# A nanobody against a DUF1257 protein

## The starting interface

The target is a DUF1257 domain-containing protein from Thermodesulfobacteriota.

Target sequence: MSHFSRLKTRIVDLLFLKRALADMELEVVEGRAKIRGYLGRKMTVDLKVRTPDGYDIGFIKNGDTYEVVADWDMVRAFSQEAFVKEVTRRYAYHVVKDQLEGQEFQVVEEQRQGETVSLTLRRM

Starting nanobody (VHH): QVQLQESGGGLVQAGGSLRLSCAASGNVSGIDKIGWYRQAPGKEREFVAGIEGGTPDYADSVKGRFTISRDNAKNTVYLQMNSLKPEDTAVYYCAAFLLRIFRLYWGQGTQVTVSS

Backbone model:
Amino acid sequence: MSHFSRLKTRIVDLLFLKRALADMELEVVEGRAKIRGYLGRKMTVDLKVRTPDGYDIGFIKNGDTYEVVADWDMVRAFSQEAFVKEVTRRYAYHVVKDQLEGQEFQVVEEQRQGETVSLTLRRM
Amino acid sequence: QVQLQESGGGLVQAGGSLRLSCAASGNVSGIDKIGWYRQAPGKEREFVAGIEGGTPDYADSVKGRFTISRDNAKNTVYLQMNSLKPEDTAVYYCAAFLLRIFRLYWGQGTQVTVSS
Repeated sequence: MSHFSRLKTRIVDLLFLKRALADMELEVVEGRAKIRGYLGRKMTVDLKVRTPDGYDIGFIKNGDTYEVVADWDMVRAFSQEAFVKEVTRRYAYHVVKDQLEGQEFQVVEEQRQGETVSLTLRRM
Repeated sequence: QVQLQESGGGLVQAGGSLRLSCAASGNVSGIDKIGWYRQAPGKEREFVAGIEGGTPDYADSVKGRFTISRDNAKNTVYLQMNSLKPEDTAVYYCAAFLLRIFRLYWGQGTQVTVSS
């Protein structure tokens, strides 16, 4: 019997979370929204990511960080592991890029090789 | 870029069978999961069957009636649909998922109509 699982993350900042999700070309619904689970179960989340399966992925802020919530047995397009790994990587990328640009560096080239992102910088 | 082309749809009487094909082309190396979704008029798209690493997975509504298989030499996935019901009427879409780049590609769809 499947059910909602909640996974704690280190994601703090909604802006960078939204940028990460946009990079993944996922449709996001911000604000109070419901996600569906097995047998029509519902859960209210703070941010919803639509999936092709009709069983969406949610984020709930708990304290300072976001938790990822879904009925992962019903989400067939992506695994929990693949989704969380990619969101986390892209989130971290946006945090770092914003910090570097705030220190007057310009990112002039970026390359992605699997899980590694390489940035080439130029002082502005 | 991955292109997916479905074929094999059509009109069939209840209790009948159809075999759908999905031919993949382009950068087909790295497809991790490939399968079928369907969408009936006025309804949301739903998962039907998929295959990942040779392991099939089925929606409860089609278990025992549908069989998914893959021919790696032809980069083609098949959906054998037996004991068809009017409720199986939908546009069937092939979908491919590439984990390394977190990308989902869709075919154009093929209509399946099951008359009672």

Residues are numbered sequentially along each chain, not by an antibody scheme. All structures and outcomes here come from computation, with nothing measured by experiment.

The nanobody sits against several target loops and neighbouring helices. In CDR3, F102 lies among target M24, L26, F78, F83 and E86, while F97 rests on target F78 and L99 on target A82. Binder R103 forms a salt bridge with target E25. Binder L104 and framework residues Y37 and W106 gather around target P52, and Y37 also hydrogen-bonds to target D53. Three binder residues meet target R76: K33 in CDR1 hydrogen-bonds to its backbone, framework F47 lies against it, and D57 in CDR2 pairs with its charge.

Each trial edits the parent, the best nanobody so far, and is compared with it.

## CDR2 and the flanks of CDR3

Trial 1 is A59->E/F97->Y/R100->Y, and predicted affinity is lower. No reliable pose emerges. In the parent, A59 and R100 only graze target R76 and R112, whereas F97 lies firmly on target F78. A hydroxyl may be unwelcome at that nonpolar contact, though the three edits cannot be separated.

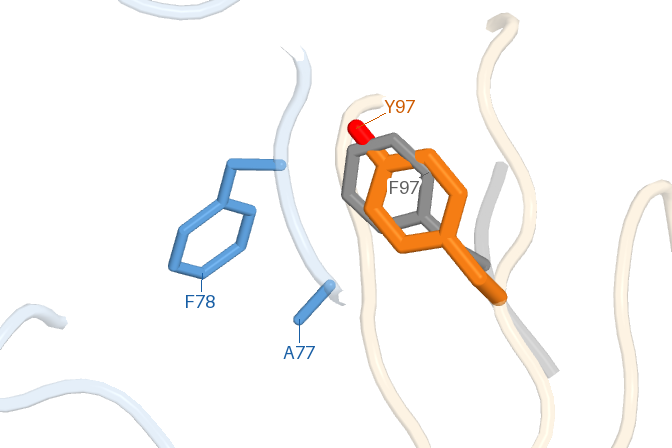
F97->Y beside target A77 and F78, with the old side chain in gray, the new one in orange and target residues in blue. Only one of the repeated predictions is pictured each time, with dashes for its possible hydrogen bonds; only those that persist from model to model count as bonds in the text.

Trial 2, D57->W/R103->K, comes out about level in the prediction, so the parent stays. Binder K103 keeps the salt bridge to target E25, and W57 replaces the charge pairing with target R76 by packing against it. Binder F102 loses touch with target L26. Aromatic rings often sit well against arginine, which may offset the lost bridge.

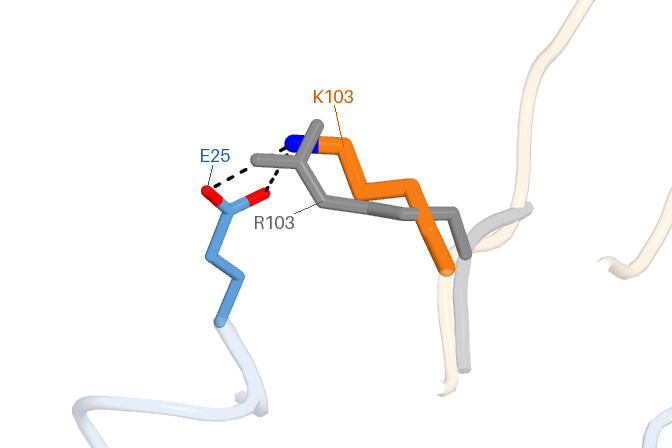
R103->K next to target E25.

In trial 3, D32->S/D57->N/R100->S raises predicted affinity and becomes the parent. Binder position 32 has no lasting contact before or after, N57 gives up the bridge and only brushes target R76, and S100 drops a faint contact with target R112. Removing an arginine near another arginine could ease repulsion, but the contacts offer no clear explanation for the gain.

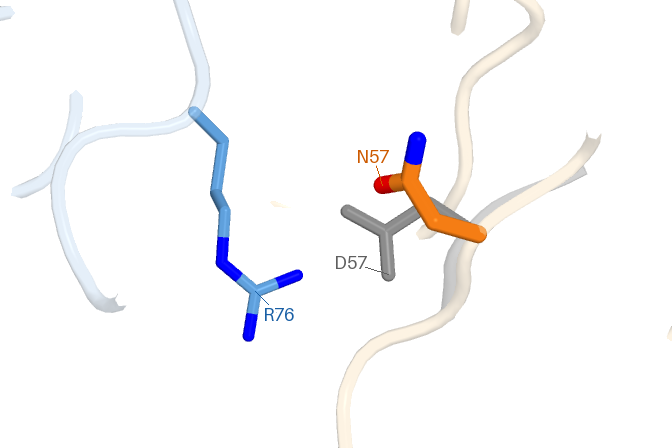
D57->N next to target R76.

## CDR3 and the target helices

Trial 4, F102->K/R103->K, falls far behind in the prediction and yields no dependable pose. The parent's F102 is surrounded by target M24, F78, A82, F83 and E86. Since K103 kept its bridge to target E25 in trial 2, suspicion falls on K102, which would bring a charge into a mostly nonpolar pocket.

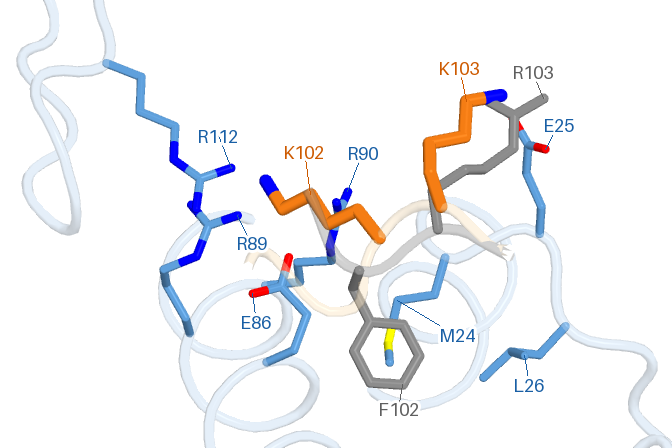
F102->K/R103->K, laid onto the earlier design's pose, with target M24, E25, L26, E86, R89, R90 and R112.

With K33->R/F102->H/L104->W in trial 5, predicted affinity is much lower. The complex cannot be modelled with confidence. The edits touch the hydrogen bond to the target R76 backbone, the pocket around binder F102 and the contact with target P52 all at once. Histidine is smaller and more polar than phenylalanine and may fill that pocket poorly.

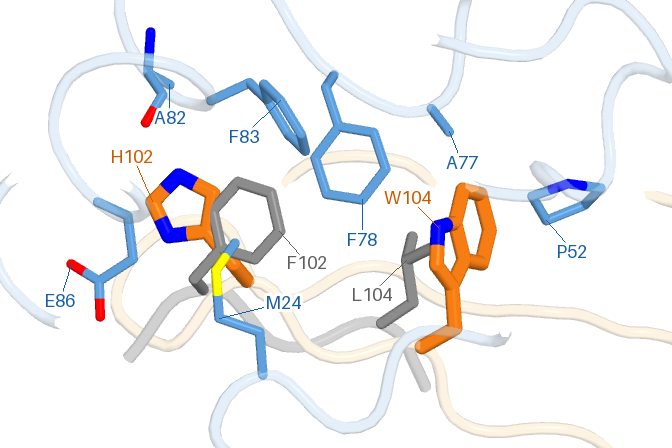
F102->H/L104->W among target M24, P52, A77, F78, A82, F83 and E86.

Trial 6, N57->D/L99->T, comes out ahead in the prediction and is carried forward. Binder D57 restores the salt bridge to target R76, while the smaller T99 keeps only a light touch on target A82. In the framework, E44 gains a salt bridge to target R36, and R45 a hydrogen bond to the target P52 backbone. These polar contacts plausibly outweigh the lost leucine packing.

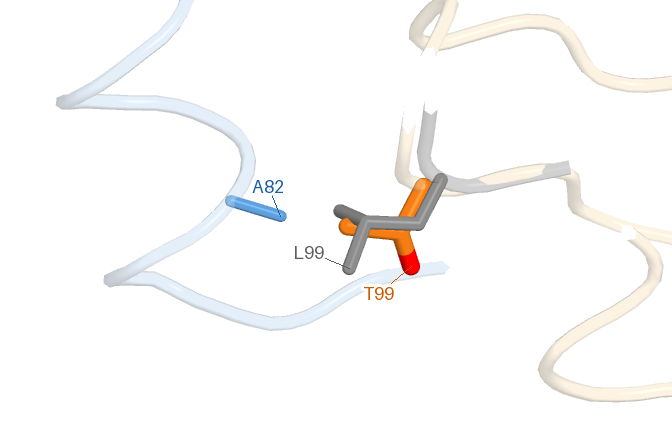
L99->T next to target A82.

Trial 7 makes F97->L/F102->Y/R103->K, and predicted affinity drops sharply. There is no trustworthy pose to inspect. Both parent phenylalanines lie on target F78, and R103 pairs with target E25. Leucine removes one flat ring and tyrosine adds a polar group to the other, so either could disturb this hydrophobic cluster.

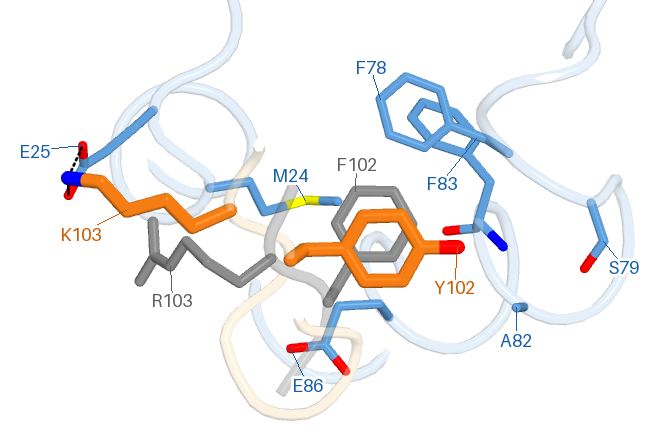
F102->Y/R103->K with target M24, E25, F78, S79, A82, F83 and E86.

In trial 8, Y58->E/S100->Q/F102->R lands far behind the parent in the prediction. The pose shifts. Binder R102 loses the pocket packing, makes a backbone-to-backbone hydrogen bond with target E25 and sits near the like charge of target R90. Binder I101 moves onto target M24 and F78, and F97 slides from target F78 to A77. Binder E58 loses a faint contact with target R76, and Q100 just reaches target E86. The rearrangement apparently cannot replace the buried ring.

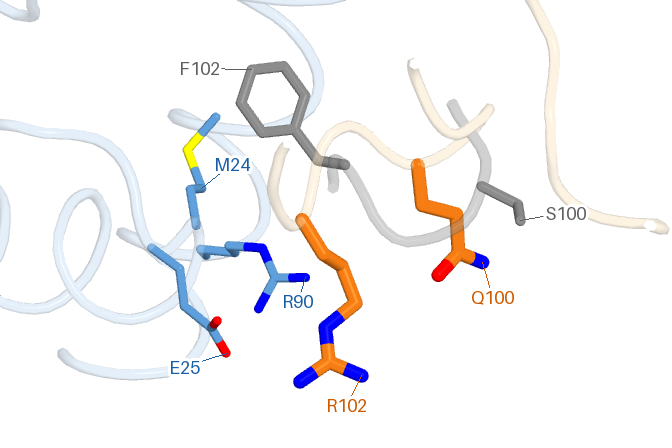
F102->R/S100->Q near target M24, E25 and R90, with the old binder laid onto the new pose.

## The target loops and the rim of the helices

Trial 9, D57->N/L104->F, gives lower predicted affinity. Binder F104 extends the leucine's contact with target P52 to A77 and F78, but N57 trades the salt bridge to target R76 for a hydrogen bond. The framework contacts gained in trial 6 vanish, as does a hydrogen bond from binder Y37 to the target A77 backbone. The wider packing seems not to cover these losses.

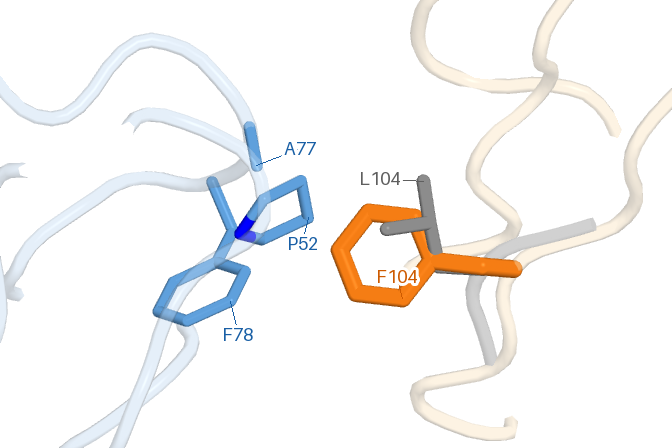
L104->F against target P52, A77 and F78.

For trial 10, S100->Q/I101->L/F102->I, predicted affinity is far lower. No convincing pose is found. In the parent, S100 only skims target R112, and I101 target E86 and R90, which makes F102 the likeliest source of the loss. Isoleucine is hydrophobic, but its branched shape may not span the pocket as a ring does.

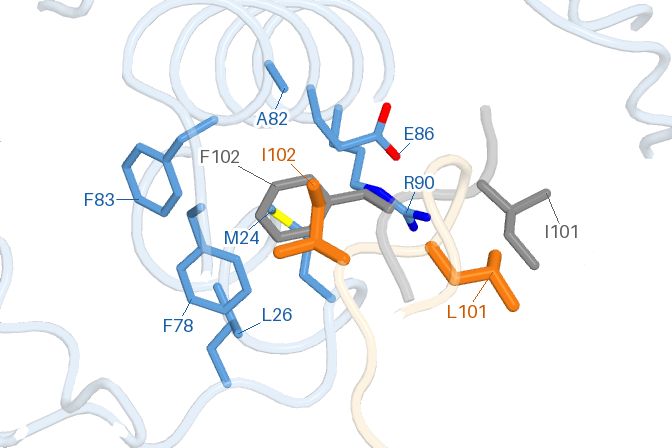
F102->I/I101->L among target M24, L26, F78, A82, F83, E86 and R90.

Trial 11, D57->H/Y58->L, comes out behind in the prediction. Binder H57 lies against target R76 without a salt bridge, and L58 loses the tyrosine's slight contact with the same arginine. The polar contacts of binder E44 and R45 disappear too, and R103 no longer packs against target E25. As in trial 9, the bridge and the framework contacts go together, suggesting that D57 helps seat this parent.

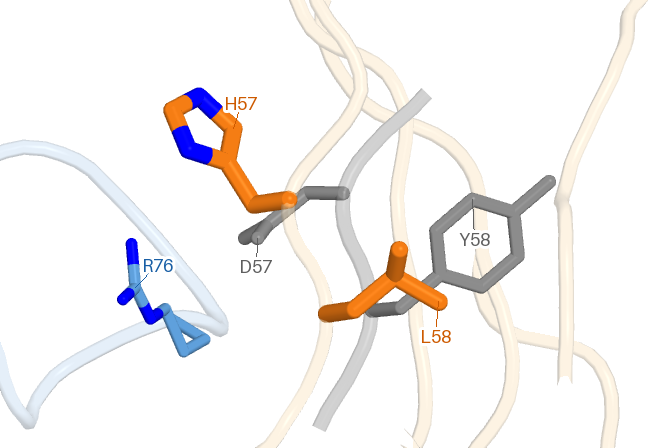
D57->H/Y58->L next to target R76.

Predicted affinity is lower in trial 12, S100->N/R103->Y/L104->S. Binder Y103 cannot form the salt bridge and hardly meets target E25, S104 keeps little contact with target P52, and N100 only brushes target E86 and R90. The pose shifts, bringing binder F97 onto target A77 but pulling binder Y37 and R45 off target P52. Losing both a charge pair and nonpolar bulk probably loosens the fit.

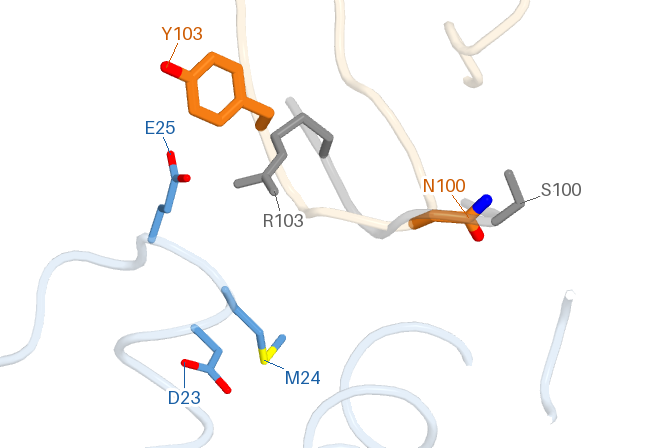
R103->Y/S100->N near target D23, M24 and E25.

Trial 13 is F97->Y/R103->S, which finishes well behind in the prediction, by a large margin. The model settles on no reliable pose. Serine cannot replace the salt bridge to target E25, and tyrosine again adds a hydroxyl to the ring that lies on target F78. Both Y97 variants lack a dependable pose, although neither isolates that edit.

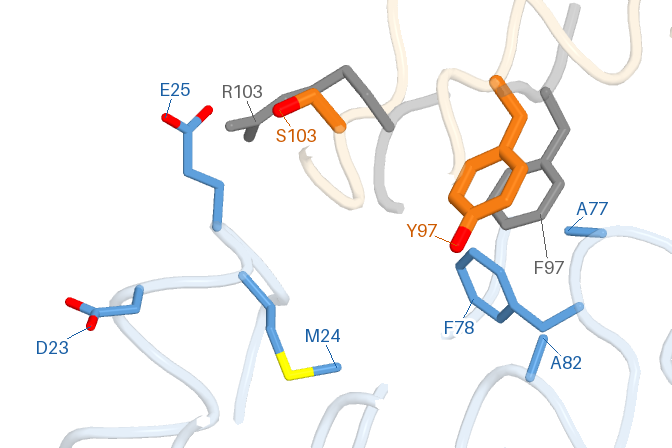
F97->Y/R103->S with target D23, M24, E25, A77, F78 and A82.

## CDR1 and the aromatic patch at target F78

Trial 14, K33->R/D57->L/F102->Y, has much lower predicted affinity. Its placement on the target is uncertain. Two of the edits alter the binder's polar contacts with target R76, and leucine cannot pair with that charge at all. The third, as in trial 7, adds a hydroxyl that may find no partner in the pocket.

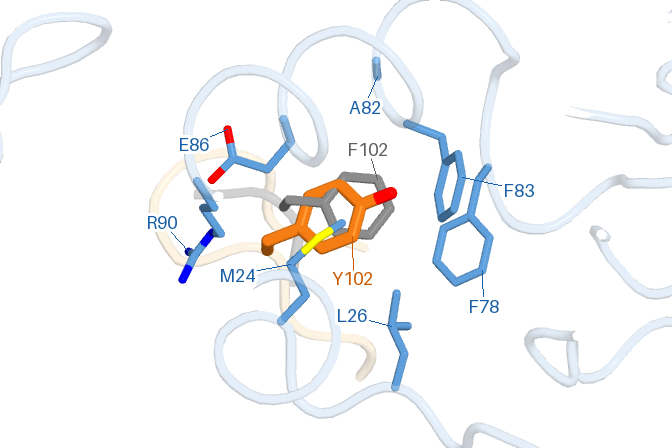
F102->Y among target M24, L26, F78, A82, F83, E86 and R90.

With K33->F/L104->Y, trial 15 comes out far ahead in the prediction and becomes the parent. Binder F33 exchanges a hydrogen bond to the target R76 backbone for packing on R76 and A77. Where L104 met only target P52, Y104 also covers L26, A77 and F78. Binder F97 gains target A77, and binder D60 hydrogen-bonds to target Y38, while the polar contacts of binder E44 and R45 and the bond from Y37 to target A77 are lost.

The rings appear to build a continuous patch over the target loops, and removing a lysine near target R76 may also help. Neither edit can take the credit alone. A ring at binder position 104 was not enough in trial 9, where D57 was also replaced.

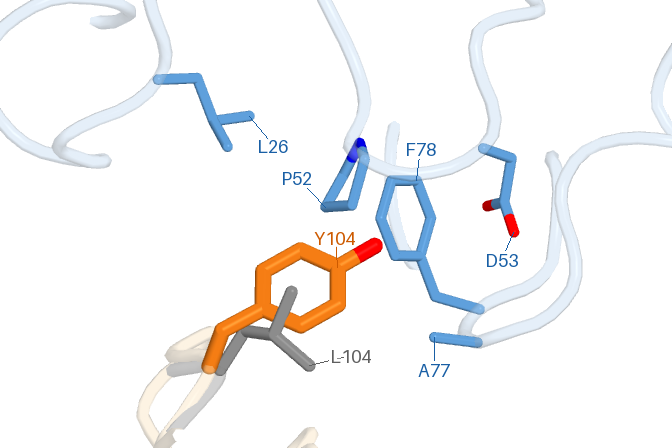
L104->Y with target L26, P52, D53, A77 and F78.

In trial 16, F97->M/S100->K/Y104->R sends predicted affinity far below the parent's. No credible pose remains. The variant removes two rings that rest on target A77 and F78. It also puts a positive charge at binder position 100, whose backbone hydrogen-bonds to target R112 in the parent, so lost packing and repulsion could both contribute.

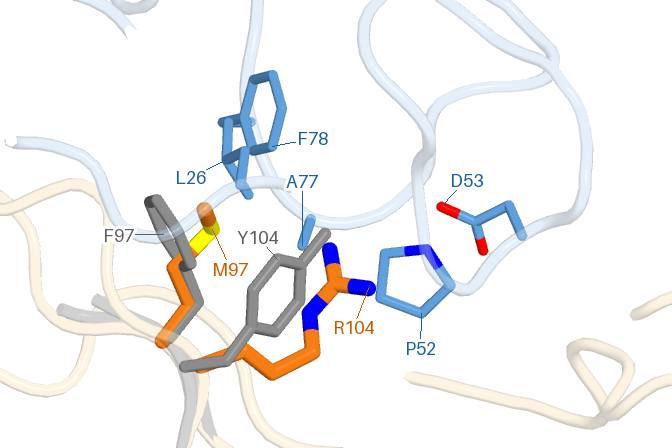
Y104->R/F97->M, laid onto the earlier design's pose, with target L26, P52, D53, A77 and F78.

Trial 17, F102->L/Y104->W, trails far behind in the prediction and has no well-defined pose. Both side chains stay hydrophobic, but the two positions share target F78, so shape probably matters. Leucine may underfill the pocket by the target helices, and tryptophan may be too broad for the space between target P52 and F78.

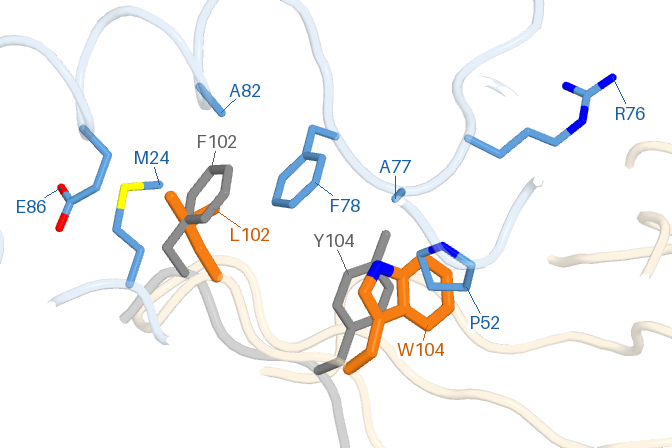
F102->L/Y104->W with target M24, P52, R76, A77, F78, A82 and E86.

Predicted affinity is much lower for trial 18, F97->N/S100->D. The pose is again unresolved. An aspartate might be expected to suit nearby target R112, but asparagine replaces the ring on target A77 and F78 with a small polar group. That probably dominates, and any benefit from D100 cannot be seen.

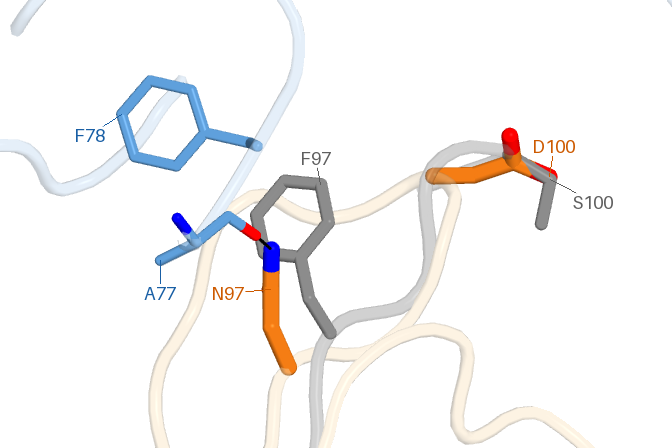
F97->N/S100->D near target A77 and F78.

Trial 19, F97->I/F102->W/Y104->L, comes out far behind in the prediction, without a reliable pose. All three binder rings around target F78 change, two to aliphatic side chains and one to a larger ring. Hydrophobic character alone does not seem to preserve the fit.

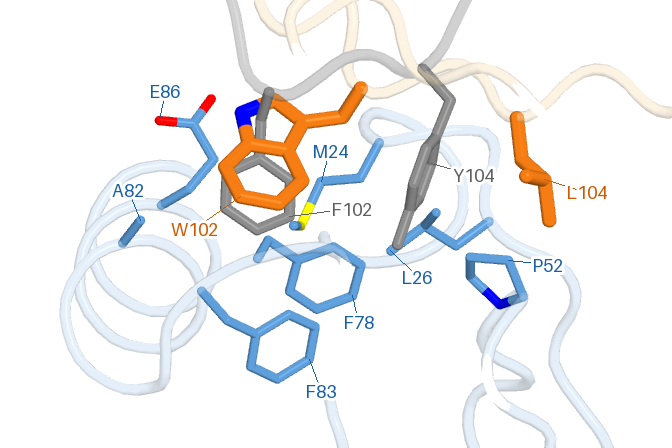
F102->W/Y104->L with target M24, L26, P52, F78, A82, F83 and E86.

## The complex as a whole

The best design is the one from trial 15. It differs from the start by D32->S/K33->F/L99->T/R100->S/L104->Y, with D57 changed and then restored. Its predicted affinity is far higher than the starting design's, and its interface is modelled with confidence.

Final nanobody: QVQLQESGGGLVQAGGSLRLSCAASGNVSGISFIGWYRQAPGKEREFVAGIEGGTPDYADSVKGRFTISRDNAKNTVYLQMNSLKPEDTAVYYCAAFLTSIFRYYWGQGTQVTVSS

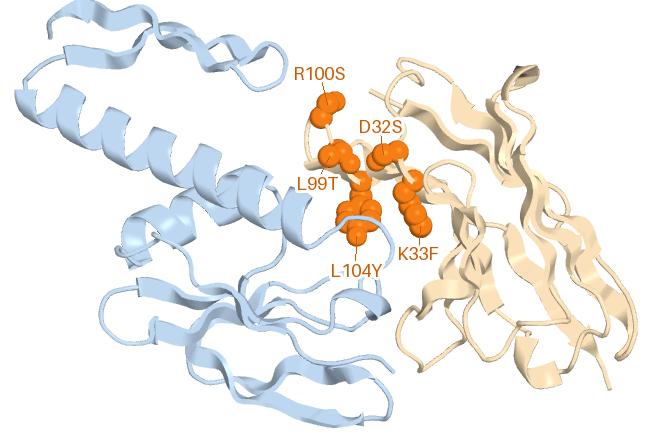
The final complex, with the target in pale blue, the binder in pale orange and the side chains that differ from the start as orange spheres.

## What the target wants from a binder

The predictions favor a cluster of aromatic rings around target F78. Binder F102 fills the pocket formed with target M24, A82, F83 and E86, and F97 covers target A77 and F78. Every variant that replaces either phenylalanine comes out behind, although always alongside other edits. Binder Y104, spanning target L26, P52, A77 and F78, and F33, on target R76 and A77, are favored as a pair. Framework Y37, F47 and W106 support this patch at target P52, D53 and R76.

At the edges, the predictions favor complementary charges: an aspartate at binder position 57 for target R76, and an arginine, or possibly a lysine, at 103 for target E25. These look more negotiable than the two CDR3 phenylalanines. Small polar residues are accommodated at binder positions 32, 99 and 100.

The changes to avoid are charged, polar or differently shaped side chains at binder positions 97 and 102, even one as similar as tyrosine. More tentatively, the predictions also argue against a tiny, charged or oversized residue at 104, and against positive charge at 100, beside target R112.